# A minibinder at a tryptophan loop of a Levilactobacillus protein

A tryptophan set in a loop was the most distinctive residue of this site on an extracellular protein from Levilactobacillus. Its indole ring offered a broad face for packing and an NH group for hydrogen bonding.

Target sequence: MKFKNIWWLALVSLGLIGGGYALNSSQSAQAKTRYTTKTTPVKARGTWYSRTAWAGKMVIQKHAVRWYQQTNGKWQLAHQLKGKKLVVRHDKRQNHAVFGFFTPKQKYDDFSYLTTEKVDGKRTAALVNLNGYTYYHTMPLARAAD

Starting minibinder, 81 residues: ERAGRAERDVESMIRRLRTRDRDDEEFSRALDEAISALERLLEFLRELRERGIPVSRELVAAIDAFLIGIGAGVNAYDASL

Structure prediction before any mutation:
């Protein structure tokens, strides 16, 4: 299926110029630990907040994941995956059990893992995305960790 | 701090876009243009930091809106699959 609406292409190119770039996609030993489920990891369920504006707020439920972003000071639903449109992919990266939330047809690296971080001297649950942003269970914790 | 977060968020979006598959030619071109734009933005932000020029709240909001727009475009593509 082709990308039918390319209006965001026009937004991106408004004051910008294409340049040279290198594409590098590599996969290693991933076949051993890759599997999919229809349900989210139990320990990941709940509400998560990030200081990264486009990541925003993420609510993980057994069969649904919802992402919200702040617009004009209010949380608004930006994206969701639920029911048949939710596939949970699992892998192992850098000695972490990682997971990601996708539609059945999506094939890209958007994986996270659960860990504990020290935030203001207190062990705090964190959900770390491998693309370089982190969620915490409250916005005050996300601000403190920043 | 405000400037540091903006730089990190731009870097994180670049990484996210670089992980996307390139099966669709139109989407692949859109990703390349977005990455190029973000790399120029990142260079600009680093220049401001090196010169000690503060990044205004208004500029950070514009960057946030730009990043949100890119994410929305990716989400729209994914919904079309």
């Amino acid at each position: 299926m082709k990308f039918k609406n390319i209006w965001w292409l026009a937004l991106v190119s408004l004051g910008l110029i294409g340049g040279g770039y290198a594409l590098n996609s590599s996969q290693s030993a991933q076949a051993k630990t890759r599997y999919t489920t229809k349900t989210t990891p139990v320990k990941a369920r709940g509400t998560w907040y990030s200081r990264t504006a486009w990541a925003g707020k993420m609510v993980i439920q057994k069969h649904a994941v919802r992402w919200y972003q702040q617009t004009n000071g209010k949380w608004q639903l930006a994206h969701q995956l639920k029911g048949k449109k939710l596939v949970v992919r699992h892998d192992k990266r850098q000695n972490h059990a990682v997971f990601g939330f996708f539609t059945p047809k999506q094939k890209y690296d958007d994986f996270s893992y659960l860990t504990t971080e020290k935030v203001d001297g207190k062990r705090t649950a964190a959900l770390v995305n491998l693309n370089g942003y982190t969620y915490y269970h409250t916005m005050p914790l996300a601000r403190a960790a920043d | 701090e405000r400037a540091g977060r903006a730089e990190r968020d731009v870097e994180s979006m670049i990484r996210r876009l670089r992980t996307r598959d390139r099966d669709d030619e139109e989407f692949s071109r859109a990703l390349d243009e977005a990455i190029s734009a973000l790399e120029r933005l990142l260079e600009f932000l680093r220049e401001l930091r090196e010169r000690g020029i503060p990044v205004s709240r208004e500029l950070v909001a514009a960057i946030d809106a730009f990043l949100i727009g890119i994410g929305a475009g990716v989400n729209a593509y994914d919904a079309s699959l």

The binder's first helix ran past this tryptophan, Trp54, and the target's Thr52 and Asn131. The following loop met target Tyr108, while the third helix reached from Trp54 toward His79. All structures and outcomes here are computed predictions, plausible but not verified by experiment. Mutations refer to the binder, and each design was made from the best one so far, called the incumbent.

## 1. E33M, R40K and A76L

Together, E33M, R40K and A76L are expected to hurt greatly. In the binder's second helix, Glu33 had no steady partner and Arg40 only grazed target Ile17; Ala76, in the third, also lacked a lasting contact. The variant could not be placed reliably, and these sparse contacts did not explain why.

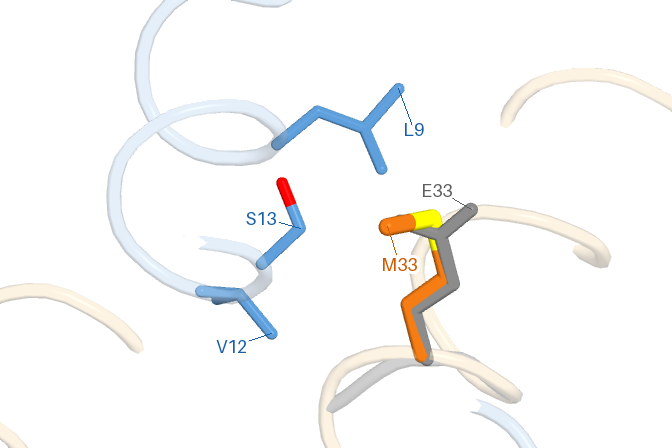
E33M overlaid on the earlier pose, with the old side chain gray, the new one orange, and target Leu9, Val12 and Ser13 blue. In every panel, a dashed line is a polar contact in that particular model; the discussion ignores those that don't recur across predictions.

## 2. D9E

The D9E design is expected to be a weaker binder than the incumbent. Asp9, in the first helix, had nestled against target Thr52 and hydrogen-bonded to it. Glutamate kept the charge but added a methylene group, and no dependable pose emerged, suggesting that the carboxylate's reach mattered.

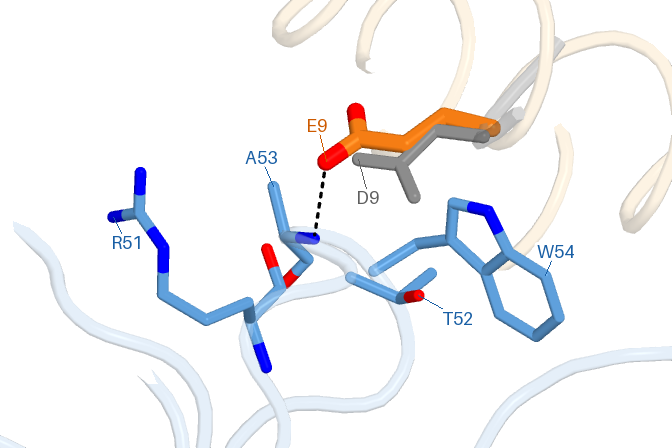
D9E beside target Arg51, Thr52, Ala53 and Trp54.

## 3. E33M

On its own, E33M is expected to hurt. Where the glutamate had made no steady contact, methionine just brushed target Leu16, and the binder shifted. So marginal a hydrophobic contact probably offered little, though it did not account for the loss.

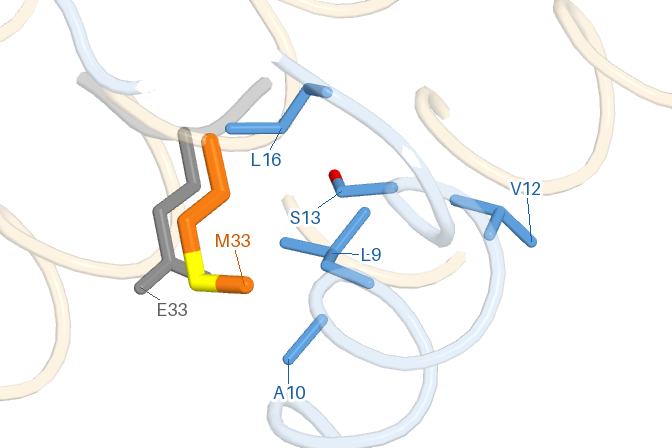
E33M near target Leu9, Val12, Ser13 and Leu16.

## 4. S12T, R40F and Y77F

With S12T, R40F and Y77F, the design is expected to be a much weaker binder. Ser12, in the first helix, had hydrogen-bonded to the target backbone at Asn131 and Gly132. Binder Arg40 had skimmed target Ile17, and Tyr77, in the third helix, had rested on target Phe3. The new pose was uncertain. Threonine's extra methyl may have crowded the backbone, but no mutation could be blamed individually.

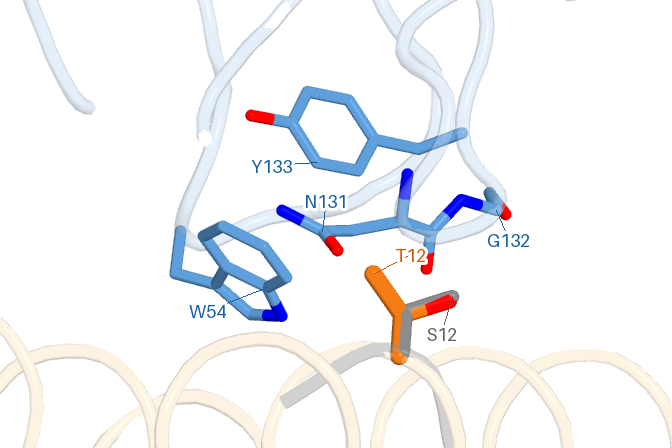
S12T overlaid on the earlier pose, near target Trp54, Asn131, Gly132 and Tyr133.

## 5. R20V

R20V is expected to make little difference. Valine lay against target Tyr108, as arginine had from this loop position. The binder moved, bringing its Arg16 into contact with Tyr108 and its Asp21 against target Lys107. The charge at position 20 therefore seemed dispensable, but the starting design remained the incumbent.

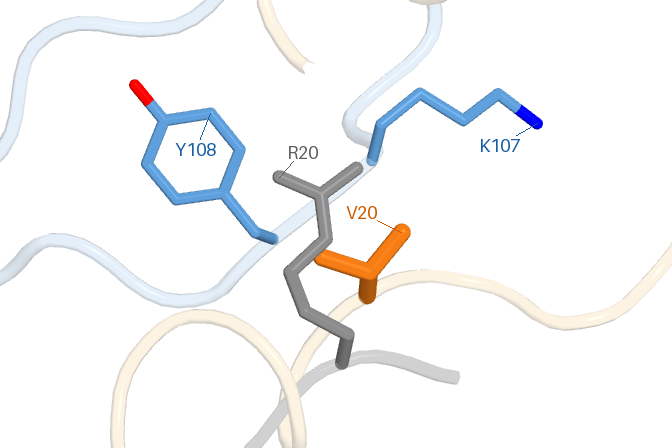
R20V beside target Lys107 and Tyr108.

## 6. D9F

D9F is expected to hurt severely. Phenylalanine could not reproduce the aspartate's hydrogen bond to target Thr52, and the binder found no convincing placement. Taken with D9E, this suggested a position suited to a short polar side chain.

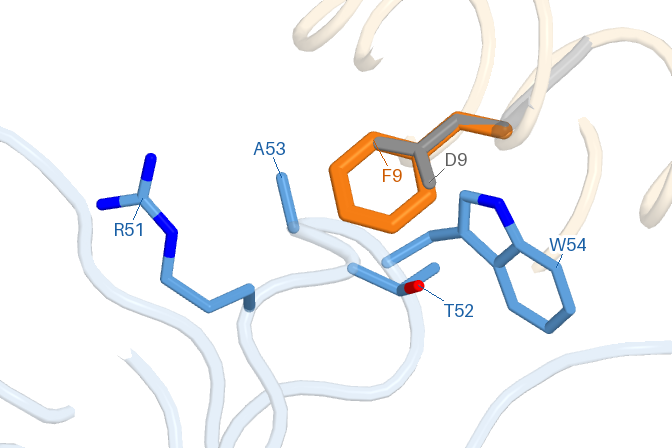
D9F overlaid on the earlier pose, beside target Arg51 through Trp54.

## 7. S12Q, Y77F and S80Y

The combination of S12Q, Y77F and S80Y is expected to be a far weaker binder. It replaced the serine bonded to the target backbone, removed the hydroxyl from the ring touching target Phe3, and enlarged a third-helix residue that scarcely reached target Met1. No reliable pose resulted. As in design 4, a larger residue 12 came with Y77F, so their effects could not be separated.

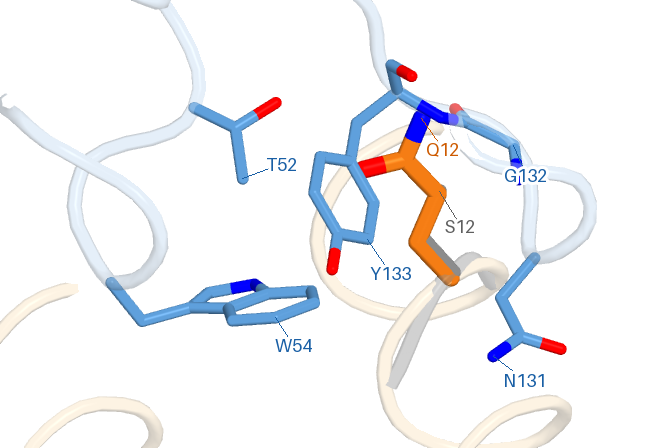
S12Q overlaid on the earlier pose, near target Thr52, Trp54, Asn131 and Gly132.

## 8. F66V

F66V is expected to hurt badly. Phe66, in the third helix, had made only glancing contact with target Leu11, yet valine left the pose unresolved. The interface did not explain so large an effect; the ring may have supported the binder's own helical packing.

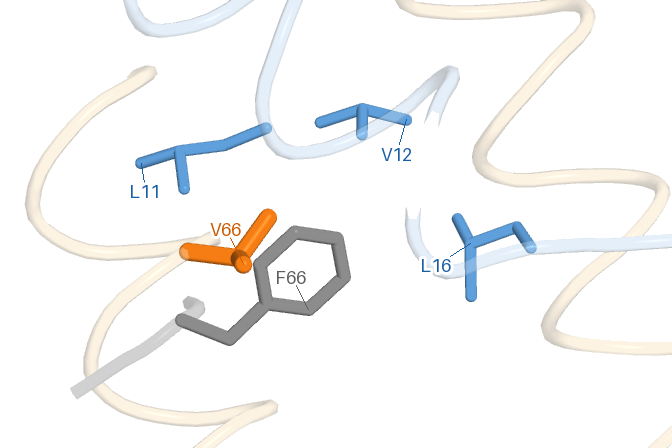
F66V near target Leu11, Val12 and Leu16.

## 9. R16F

The R16F design is expected to be a much stronger binder. Arg16, in the first helix, had leaned on target Trp54. In a shifted pose, phenylalanine kept that contact and also met target Asp110. A rigid ring probably fitted the indole better than a flexible, charged chain and cost less to remove from water. This design became the incumbent.

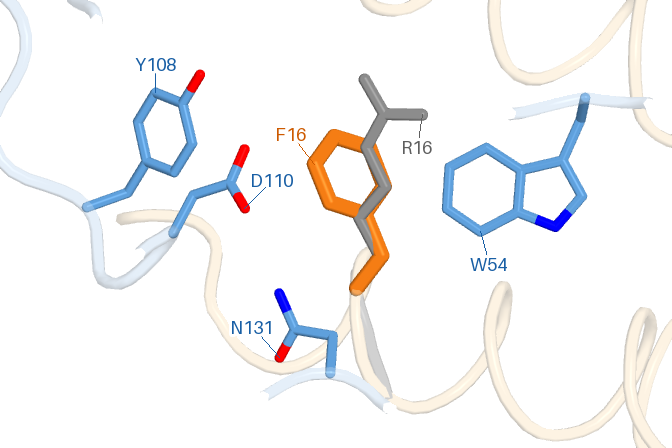
R16F among target Trp54, Tyr108, Asp110 and Asn131, with the old binder overlaid on the new pose.

## 10. D9E

Alongside Phe16, D9E is expected to hurt. Asp9 had hydrogen-bonded to target Thr52 and, through its backbone, to Trp54. Glutamate still touched Thr52 but traded those bonds for one to the backbone of target Ala53. The binder shifted, and a bond gained between its Ser12 and the backbone of target Asn131 apparently did not compensate.

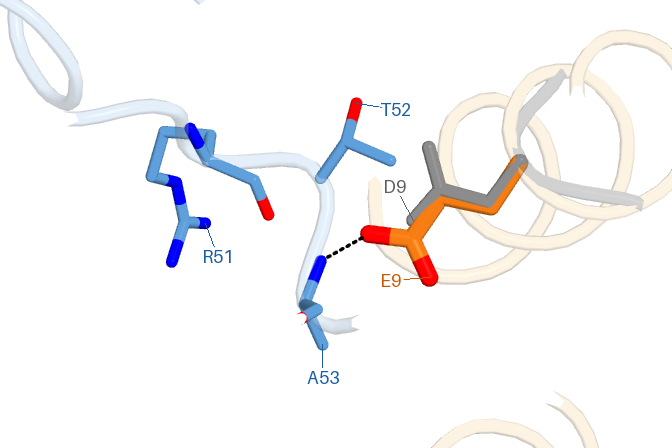
D9E beside target Arg51, Thr52 and Ala53, with the old binder overlaid on the new pose.

## 11. S12I

With S12I, the design is expected to be a far weaker binder. In the incumbent, Ser12 hydrogen-bonded to target Trp54; with isoleucine, no trustworthy pose remained. This mutation isolated position 12 and suggested that a bulky, branched, nonpolar group did not fit so close to the target's loops.

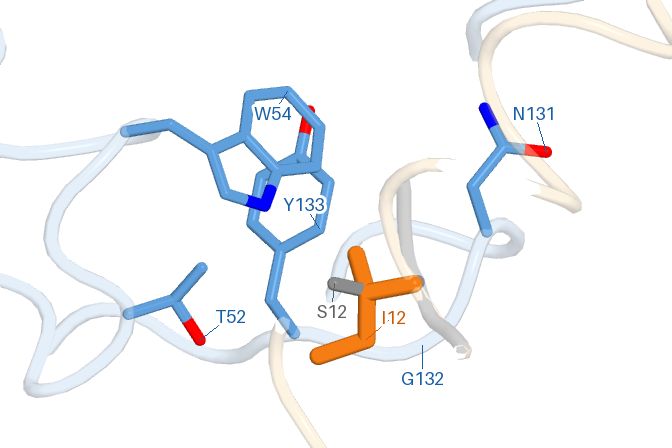
S12I overlaid on the earlier pose, near target Thr52, Trp54, Asn131 and Gly132.

## 12. R20F

R20F is expected to help. Phenylalanine retained the loop's contact with target Tyr108, and as the pose adjusted, binder Phe16 also reached Tyr108 and Asn131. Binder Ser12 gained a hydrogen bond to the Asn131 backbone, while Asp78 lost its bond to target Gln106. Since valine had been neutral, albeit before Phe16 was present, the benefit plausibly came from the broad aromatic surface. R20F joined R16F in the incumbent.

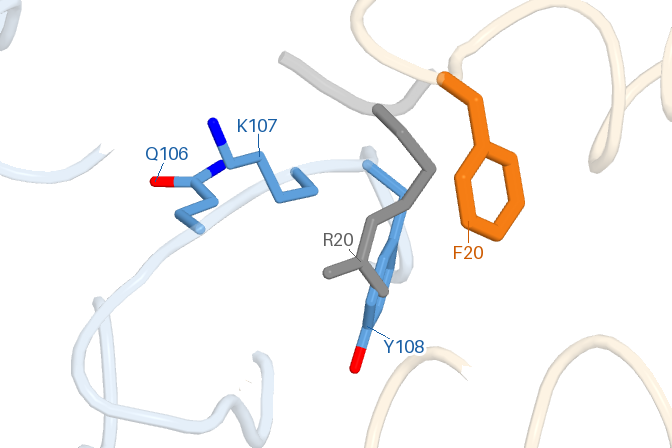
R20F beside target Gln106, Lys107 and Tyr108.

## 13. D9E

Added to Phe16 and Phe20, D9E is expected to hurt greatly. The residue's backbone bond to target Trp54 survived, but its side chain again exchanged the Thr52 hydrogen bond for one to the Ala53 backbone. Binder Thr19 and Arg40 gained contacts with target Tyr108 and Ile17, respectively. The longer acid probably pushed the helix out of its preferred alignment.

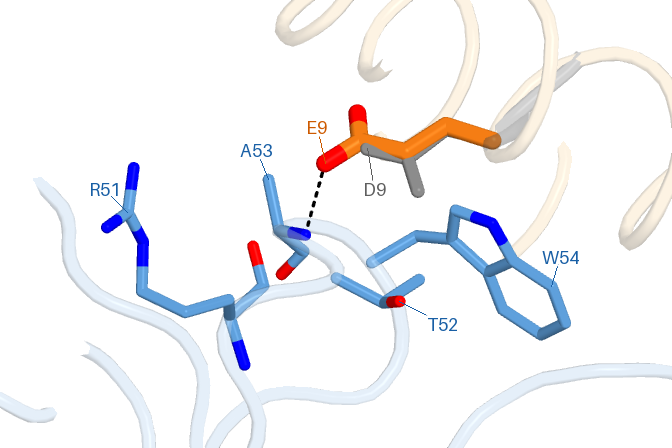
D9E beside target Arg51 through Trp54, with the old binder overlaid on the new pose.

## 14. N75Q

The N75Q design is expected to be a much weaker binder. Asn75, in the third helix, had touched target His79 and hydrogen-bonded to the backbone of Ala78. Glutamine kept only the His79 contact. In the altered pose, binder Asp78 left His79 and Leu81 left target Lys107, so the extra length seemed to unseat this end of the binder.

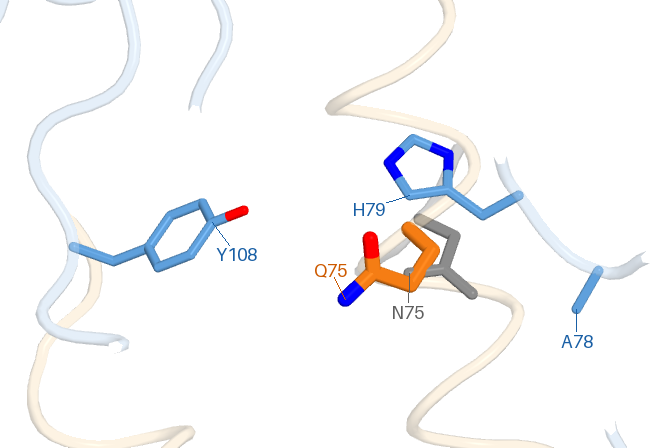
N75Q near target Ala78, His79 and Tyr108.

## 15. G71Q, N75Y and D78V

As a group, G71Q, N75Y and D78V are expected to help. All lay in the third helix. Gln71 reached target Trp54, where glycine had lacked a steady contact. Tyr75 gave up the asparagine's hydrogen bond but spread across target Trp67, Gln69, Ala78 and His79. Val78 preserved the aspartate's packing against target His79 and Tyr108 without its hydrogen bonds.

As the pose changed, binder Ser12 exchanged its bonds to the target backbone for packing against Gly132, and binder Ile68 left Trp54 while its backbone bonded to Gln69. Broader packing may have outweighed the lost polar contacts, although no single mutation could take the credit. All three passed into the incumbent.

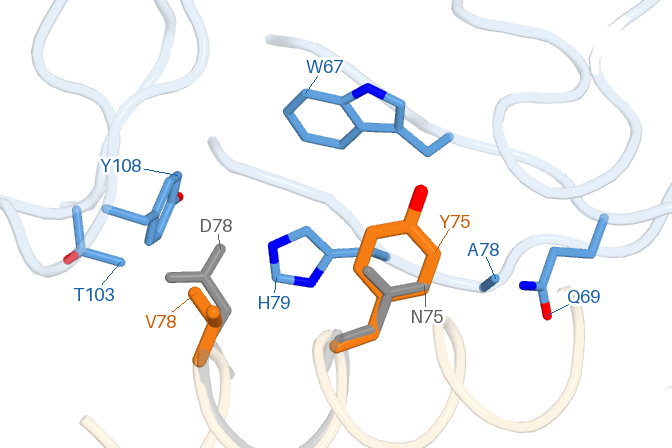
D78V and N75Y among target Trp67, Gln69, Ala78, His79 and Tyr108, with the old binder overlaid on the new pose.

## 16. F27W, Y75K and L81V

F27W, Y75K and L81V together are expected to hurt severely. Trp27, in the second helix, gained contact with target Phe3, but Lys75 retained only His79 of the tyrosine's partners, and the terminal Val81 left target Lys107 to graze Lys105. Binder Asp23 lost its salt bridge to Lys107, while Ser12 and Ile68 reverted to their earlier contacts. Losing the tyrosine ring was a plausible cause, though not an isolated one.

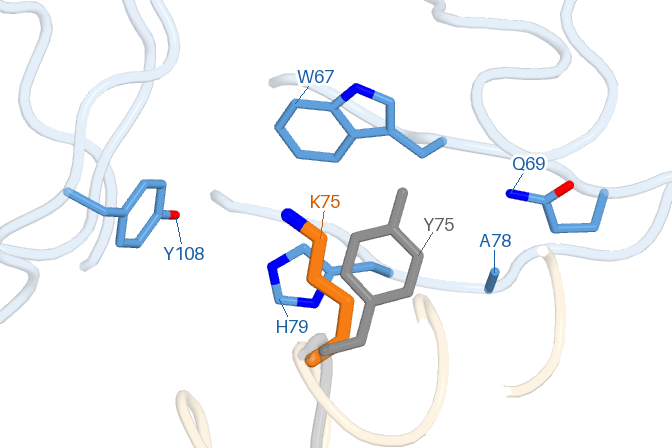
Y75K near target Trp67, Gln69, Ala78, His79 and Tyr108.

## 17. I70V

I70V is expected to leave binding about the same. Ile70, in the third helix, had rested against target Trp7, and the shorter valine made no lasting contact. That interaction apparently contributed little, and the incumbent was kept.

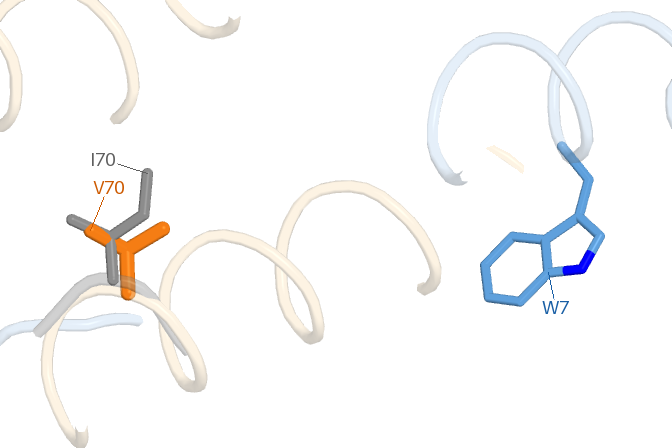
I70V beside target Trp7.

## What the target favored

Design 15 was the best overall. Carrying R16F, R20F, G71Q, N75Y and D78V, it had a confidently modelled interface and is expected to be a much stronger binder than the starting design.

Final sequence: ERAGRAERDVESMIRFLRTFDRDDEEFSRALDEAISALERLLEFLRELRERGIPVSRELVAAIDAFLIGIQAGVYAYVASL

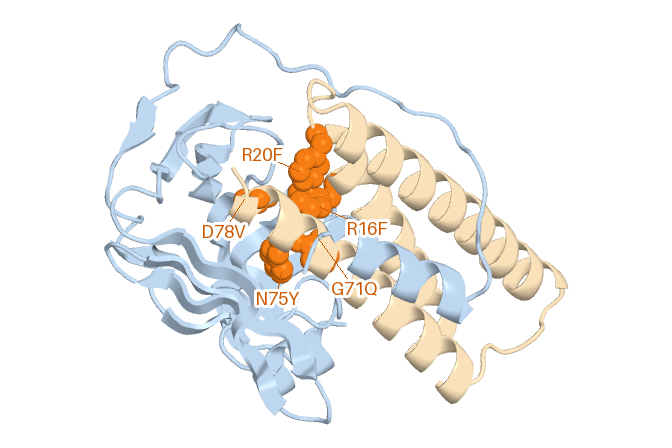
The final complex, with the target pale blue, the binder pale orange and the side chains changed from the start as orange spheres.

The predictions favored aromatic packing around target Trp54 and Tyr108, most clearly from phenylalanine at binder position 16 and then at position 20. On the third helix they favored Gln71, Tyr75 and Val78 as a set, covering Trp54 and the surface around His79. The first helix also called for short polar residues: Asp9 to hydrogen-bond with target Thr52, and Ser12 to fit beside target Gly132.

They disfavored larger side chains at binder positions 9 and 12, glutamine at 75, methionine at 33 and valine in place of Phe66. Even conservative lengthening was best avoided where a short side chain already made a well-placed hydrogen bond.